Nanobody mutations against a C_GCAxxG_C_C family protein

The target is a C_GCAxxG_C_C family protein from Bacillota, or possibly one domain of it.

Target sequence: MSRADIAKENFLKGYTCAQAVLLAFSDLTHADEETAKKISLPFGGGTGRLRLTCGSLSGAVMALGLLFSDTKTDPENKREVYAAVQELAARFKAENGSLICGELLTGAHLKADTAAAPEARTAEYYKKRPCPELVYSAAKILEEYLEEKGIAD

Starting nanobody (VHH) sequence: QVQLQESGGGLVQPGGSLRLSCAASGSDSRFFLMGWYRQDPGKGRELVALILISGVTKYAGSVKGRFTISRDNAKNTVYLEMSSLKPEDTAVYYCNAKKFAGPTDYDEFWGQGTQVTVSS

Predicted starting complex, target first:
Amino acid sequence: MSRADIAKENFLKGYTCAQAVLLAFSDLTHADEETAKKISLPFGGGTGRLRLTCGSLSGAVMALGLLFSDTKTDPENKREVYAAVQELAARFKAENGSLICGELLTGAHLKADTAAAPEARTAEYYKKRPCPELVYSAAKILEEYLEEKGIAD
Amino acid sequence: QVQLQESGGGLVQPGGSLRLSCAASGSDSRFFLMGWYRQDPGKGRELVALILISGVTKYAGSVKGRFTISRDNAKNTVYLEMSSLKPEDTAVYYCNAKKFAGPTDYDEFWGQGTQVTVSS
């Protein structure tokens, strides 16, 4: 099963978009699973339902950071990581039309509600939302990126 | 010009230990991935261990628990601590390093190799 499939399964189990994507790369990142769940949770709903950056992309960026960030921050590593983020974002936008949760929901003919209370995860919720496919897309893009860098597993 | 210089190979008895080093020179940027491969006569190179700039590691199943990879990012140097060596570990060990070459590509570099021989 690909990590894109695993990420989509994670989302269908009730994880946020960001959790779903980040956890799909746990075998590569070796991140503590409980810590990964906690730090990524608030990035769902385009960062706490503010409908900004898509949580799926945020989850991929977190995994990227765990793999490519030097523990001693320096300008060169920062530049390289930012360039990698921009590459993932460019691919995600090309595939899905936008980086922005609100735009992606509006493009799917949904209202981008910003209330803090989350929507119920019903079968109807999953059928109407683009999020399962966005989670799949983000994880696929990161997996392809890693393969291109010779980190294929 | 990037050059990778391995050192630390040699002859050792079964159960013994060796420490391989690989220093990179000629690069202004650090390598996002460094690692060790080994090659038996007549076979292709096989992965031994990888280490990302983040410190994340990956090991071949045959060496897990016996070998430890580490790196010093400031010195562009990667190390392989080998313990509990077996005759099956006899091979030429090659240092490998990868650095970003653009948005979608990387440059890859190989060392010349260092012989490790595990024999009575």

The site spans helices and loops of the target. It includes hydrophobic Leu67, Phe68 and Ile151, acidic Asp70, Glu76 and Glu80, and the end of the chain from Glu148 to Asp153. Residues are numbered sequentially along each chain, without an antibody numbering scheme.

Every structure and binding outcome here is a prediction from a modelled interface, and none is measured. Each mutant is made from, and compared with, the best design so far, called the incumbent.

1. What is the binding consequence of changing the binder's lysine 98 to serine, at a CDR3 position that only grazes the target's Lys149 and Gly150? Predicted binding is greatly reduced, and the starting design remains the incumbent. The mutant cannot be placed reliably on the target, and the lysine's faint contacts do not explain so large a loss.

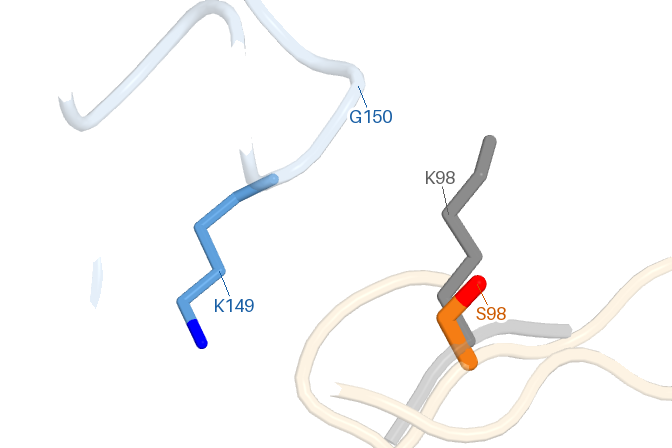
Lysine 98 to serine, with the old side chain in gray, the new one in orange and the target's Lys149 and Gly150 in blue. In every panel, a dashed line is a polar contact in that particular model; a bond that most other predictions lack is treated as absent in the text.

2. Is serine 54 to proline a gain or a loss, given that this CDR2 serine rests against target Leu67 and hydrogen bonds to the backbone of Leu66 and Leu67? It is a large predicted loss, so the serine stays. No convincing bound arrangement emerges. Proline has no hydroxyl for those hydrogen bonds, and its ring may also distort the loop.

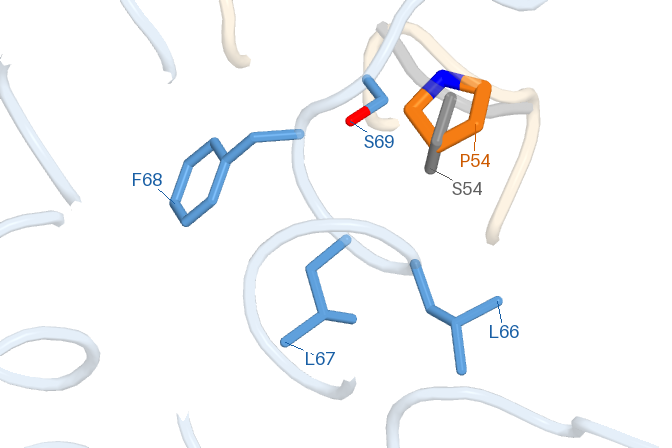
Serine 54 to proline, beside target Leu66, Leu67, Phe68 and Ser69.

3. Is there reason to worry about tyrosine 106 to alanine, which removes a CDR3 ring lying against target Glu148 and Lys149? No, predicted binding is about the same, and the incumbent stands. Ala106 makes no lasting contact, while binder Arg30 gains packing against target Asp74, and binder Pro103 against target Glu87. Either the ring contributes little or these contacts make up for it.

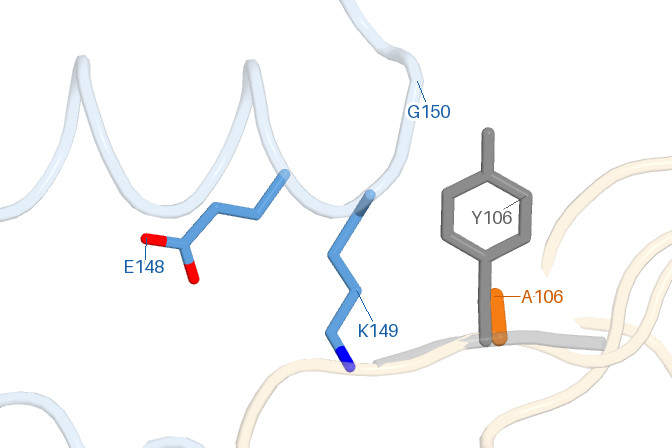
Tyrosine 106 to alanine, beside target Glu148, Lys149 and Gly150.

4. Might binding be poorer with aspartate 105 to glycine, at a CDR3 residue whose backbone hydrogen bonds to target Lys149? No, better binding is expected, and this mutant becomes the incumbent. Gly105 keeps the same backbone bond, so the contacts do not explain the gain. Shedding a negative charge near an acidic surface may help, as may glycine's greater backbone freedom.

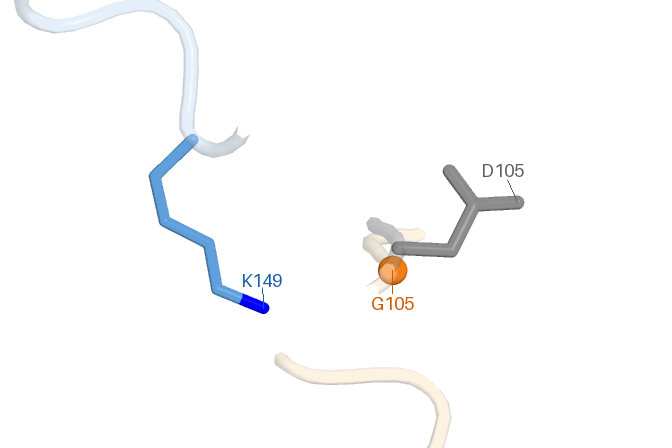
Aspartate 105 to glycine, beside target Lys149.

5. What does serine 29 to tyrosine do to affinity, when this CDR1 serine touches and hydrogen bonds to target Glu76? It lowers predicted affinity sharply, and the mutation is dropped. The mutant has no dependable bound structure to inspect. One possibility is that a rigid aromatic ring cannot be accommodated beside the glutamate.

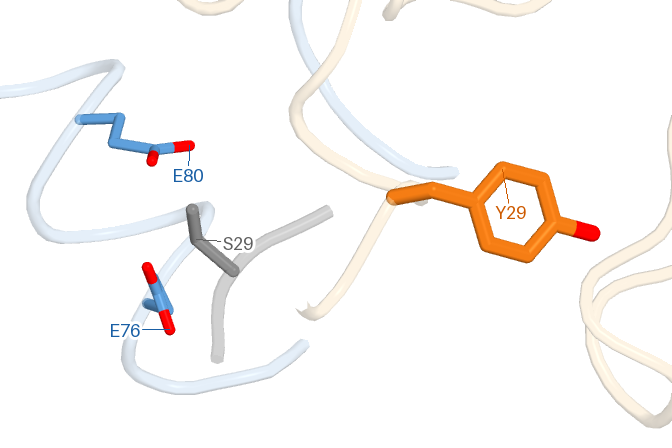
Serine 29 to tyrosine, overlaid on the earlier design's pose near target Glu76 and Glu80.

6. What follows for binding from leucine 52 to phenylalanine, where the CDR2 leucine sits against target Leu67, Phe68 and Ile151? Predicted binding is enhanced, and the mutation is carried forward. Phe52 keeps those partners and also reaches target Leu28. Elsewhere, binder Val56 meets target Thr29, the backbone of binder Thr57 hydrogen bonds to target His30, and binder Lys98 bonds to the backbone of target Gly150. The larger ring probably fills this hydrophobic patch more completely and helps seat the loop.

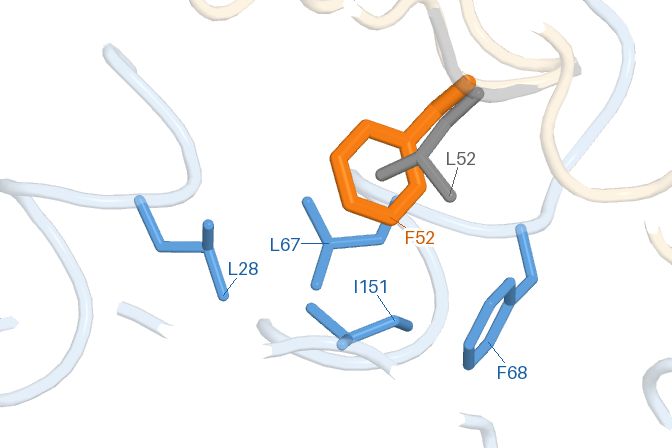
Leucine 52 to phenylalanine, among target Leu28, Leu67, Phe68 and Ile151.

7. Would serine 54 to tryptophan count as a gain or a loss, with the binder's serine still bonded to the target backbone at Leu66 and Leu67? The prediction is a heavy loss, and the incumbent is unchanged. No trustworthy complex is found. Tryptophan cannot reproduce the hydroxyl's bonding and is probably too bulky to sit so close to the target's main chain.

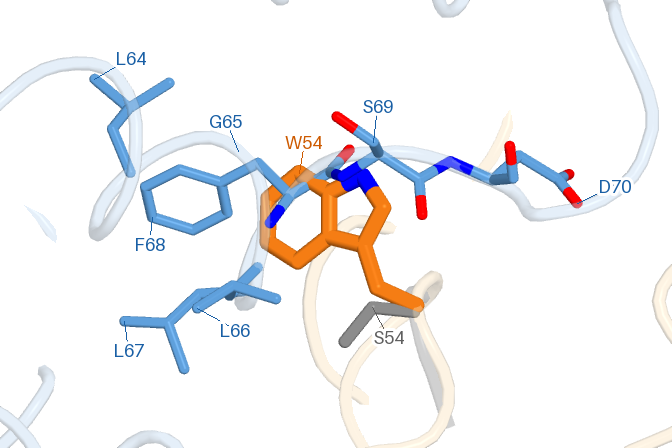
Serine 54 to tryptophan, overlaid on the earlier design's pose along target Leu64 to Asp70.

8. Should serine 54 to tyrosine cause concern, as it replaces that same partner of target Leu66 and Leu67 with another hydroxyl-bearing residue? Yes, binding is predicted to worsen greatly, and Ser54 is kept. The mutant's position on the target is uncertain. A hydroxyl alone seems insufficient, since tyrosine carries it at the far end of a ring, well beyond where serine holds it.

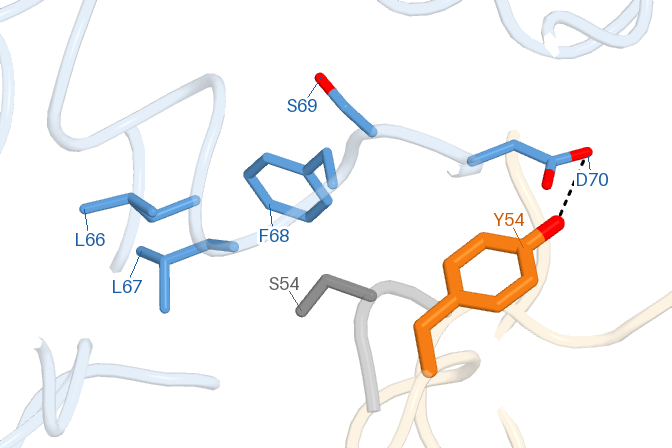
Serine 54 to tyrosine, along target Leu66 to Asp70.

9. Could threonine 57 to serine weaken binding, at a CDR2 position that hydrogen bonds through its backbone to target His30? No, similar binding is expected, and the incumbent keeps its threonine. Ser57 makes the same bond. Because the contact belongs to the main chain, the missing methyl group probably matters little.

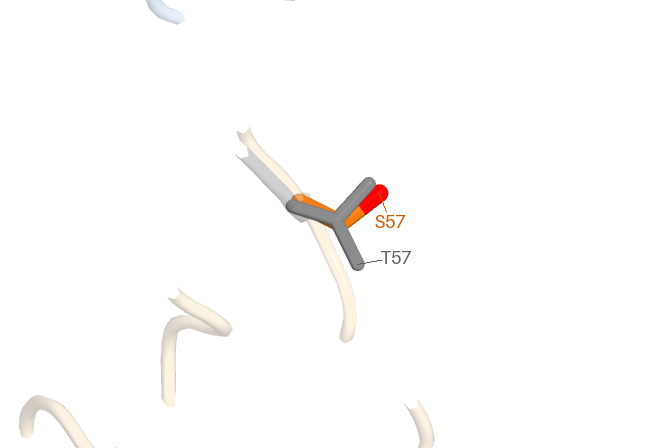
Threonine 57 to serine, with no target residue close enough to be drawn.

10. How does affinity respond to phenylalanine 32 to tyrosine, where the CDR1 ring leans on target Phe68 and Lys149? Computed affinity rises, making this mutant the incumbent. Tyr32 preserves the packing and adds a hydrogen bond to the backbone of target Lys149. Binder Lys98 meanwhile trades its hydrogen bond with target Gly150 for simple packing. The likely benefit is a polar anchor added without giving up the ring.

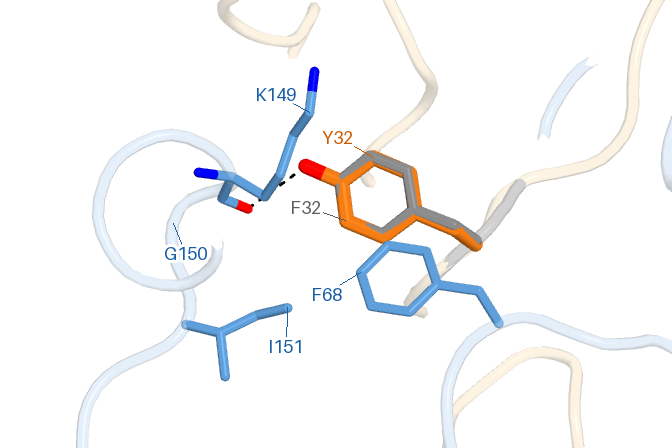
Phenylalanine 32 to tyrosine, beside target Phe68, Lys149, Gly150 and Ile151.

11. What is the effect on binding of isoleucine 53 to serine, at a CDR2 side chain nestled against target Phe68 and Asp70? Modelled binding is much reduced, so the isoleucine stays. Ser53 hydrogen bonds to the backbone of target Phe68 but loses the packing. Binder Arg30 gains a salt bridge to target Asp74 and a backbone hydrogen bond to Glu76, while binder Lys58 loses its bonds to the target backbone at Ala152 and Asp153. The new polar contacts apparently cannot repay these losses.

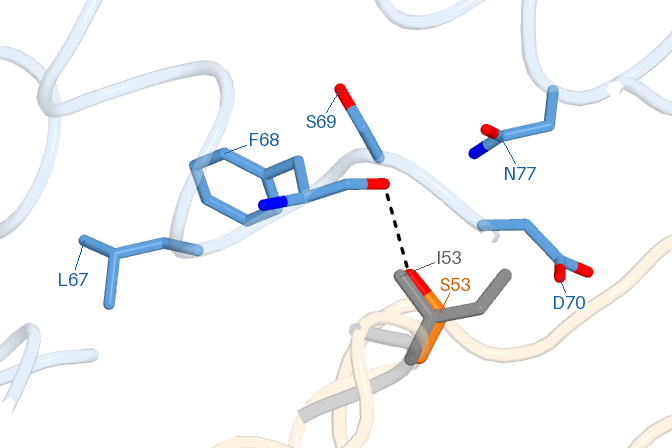
Isoleucine 53 to serine, near target Leu67 to Asp70 and Asn77.

12. Does the binder gain or lose from serine 54 to threonine, which adds a methyl group to the residue bonded to the backbone of target Leu66 and Leu67? It is predicted to lose, and the mutant is set aside. Thr54 touches the target from Leu66 through Ser69 and keeps the bond to Leu66, but not the bond to Leu67. Hydrogen bonds from binder Lys58 to target Asp153 and from binder Asn73 to target Asp70 also disappear. In exchange, the backbone of binder Pro103 bonds to target Tyr145, and binder Thr104 meets target Glu87. Even a small branch seems to crowd this spot and shift the binder.

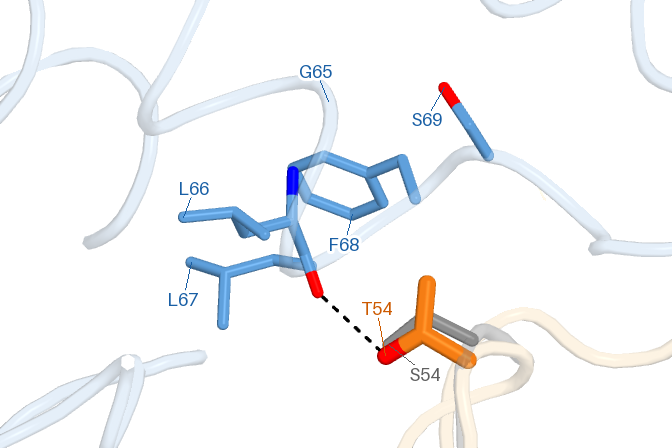
Serine 54 to threonine, along target Gly65 to Ser69.

13. Is serine 29 to arginine anything to worry about, where the incumbent's serine now only brushes target Glu76 and Glu80? No, it is predicted to leave binding much as it is, and the incumbent holds. Arg29 lies against target Glu76 and forms a salt bridge with Glu80. Its flexibility may let it fit where tyrosine seems not to, while the cost of ordering it and stripping away water may cancel the bridge's benefit.

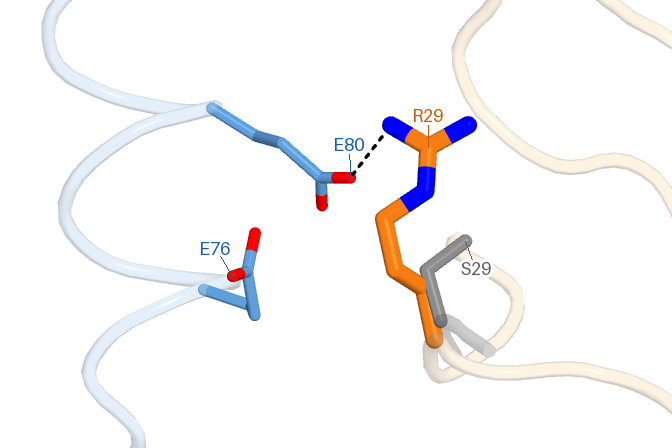
Serine 29 to arginine, beside target Glu76 and Glu80.

14. Might tyrosine 32 to glutamine bind more poorly, given that the binder's tyrosine contacts target Phe68 and Lys149 and bonds to the latter's backbone? Yes, far poorer binding is expected, and Tyr32 is retained. Gln32 still touches target Phe68 and hydrogen bonds to Glu80, but it lets go of Lys149. Binder Phe100 loses its contact with target Glu80, although binder Arg30 gains a salt bridge to target Asp74. Since phenylalanine and tyrosine both fare better here, the aromatic ring is probably what glutamine fails to replace.

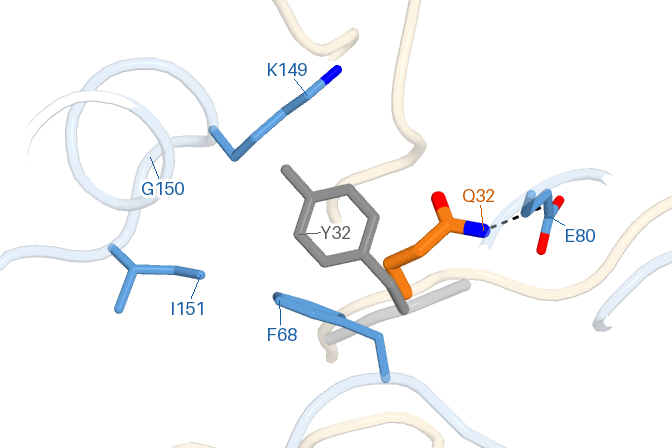
Tyrosine 32 to glutamine, near target Phe68, Glu80 and Lys149 to Ile151.

15. What does threonine 104 to arginine do to affinity, at a CDR3 position in only glancing contact with target Glu87, Arg91, Glu148 and Lys149? It raises predicted affinity, and the mutant takes over as incumbent. Arg104 lies against target Arg91 and Glu148 and forms a salt bridge with Glu148, while binder Asn73 gains packing against target Asp70. The longer reach and the salt bridge appear to outweigh the like charge of nearby Arg91.

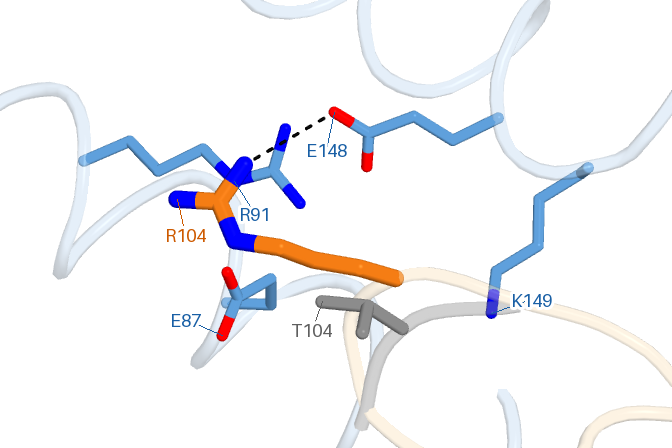
Threonine 104 to arginine, among target Glu87, Arg91, Glu148 and Lys149.

The best design overall combines aspartate 105 to glycine, leucine 52 to phenylalanine, phenylalanine 32 to tyrosine and threonine 104 to arginine. It is predicted to bind far better than the starting nanobody, and its interface is modelled with confidence.

Final sequence: QVQLQESGGGLVQPGGSLRLSCAASGSDSRFYLMGWYRQDPGKGRELVALIFISGVTKYAGSVKGRFTISRDNAKNTVYLEMSSLKPEDTAVYYCNAKKFAGPRGYDEFWGQGTQVTVSS

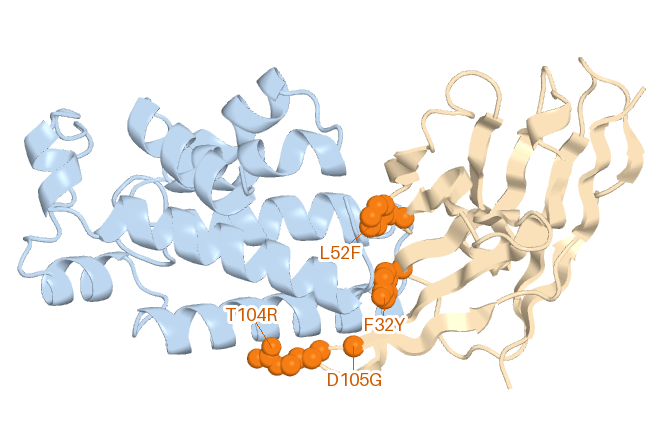
The whole final complex, with the target in pale blue, the binder in pale orange and the side chains that differ from the start as orange spheres.

Against this target, the predictions favor a binder that covers the hydrophobic patch around Leu67, Phe68 and Ile151 while hydrogen bonding to the neighbouring backbone. In the binder's CDR2, that means phenylalanine at 52, a hydrophobic side chain such as isoleucine at 53 and a small, unbranched serine at 54. In CDR1, they favor an aromatic ring at 32, preferably tyrosine, whose hydroxyl can reach the backbone of target Lys149. In CDR3, they favor keeping lysine at 98, with glycine at 105 and arginine at 104 to pair with target Glu148.

The binder tolerates arginine at 29, serine at 57 and alanine at 106, each without predicted gain. The changes the predictions advise against are proline, threonine or large rings at 54, serine at 53 or 98, glutamine at 32 and tyrosine at 29. Around target Phe68, they favor a new hydrogen bond when the existing packing is preserved along with it.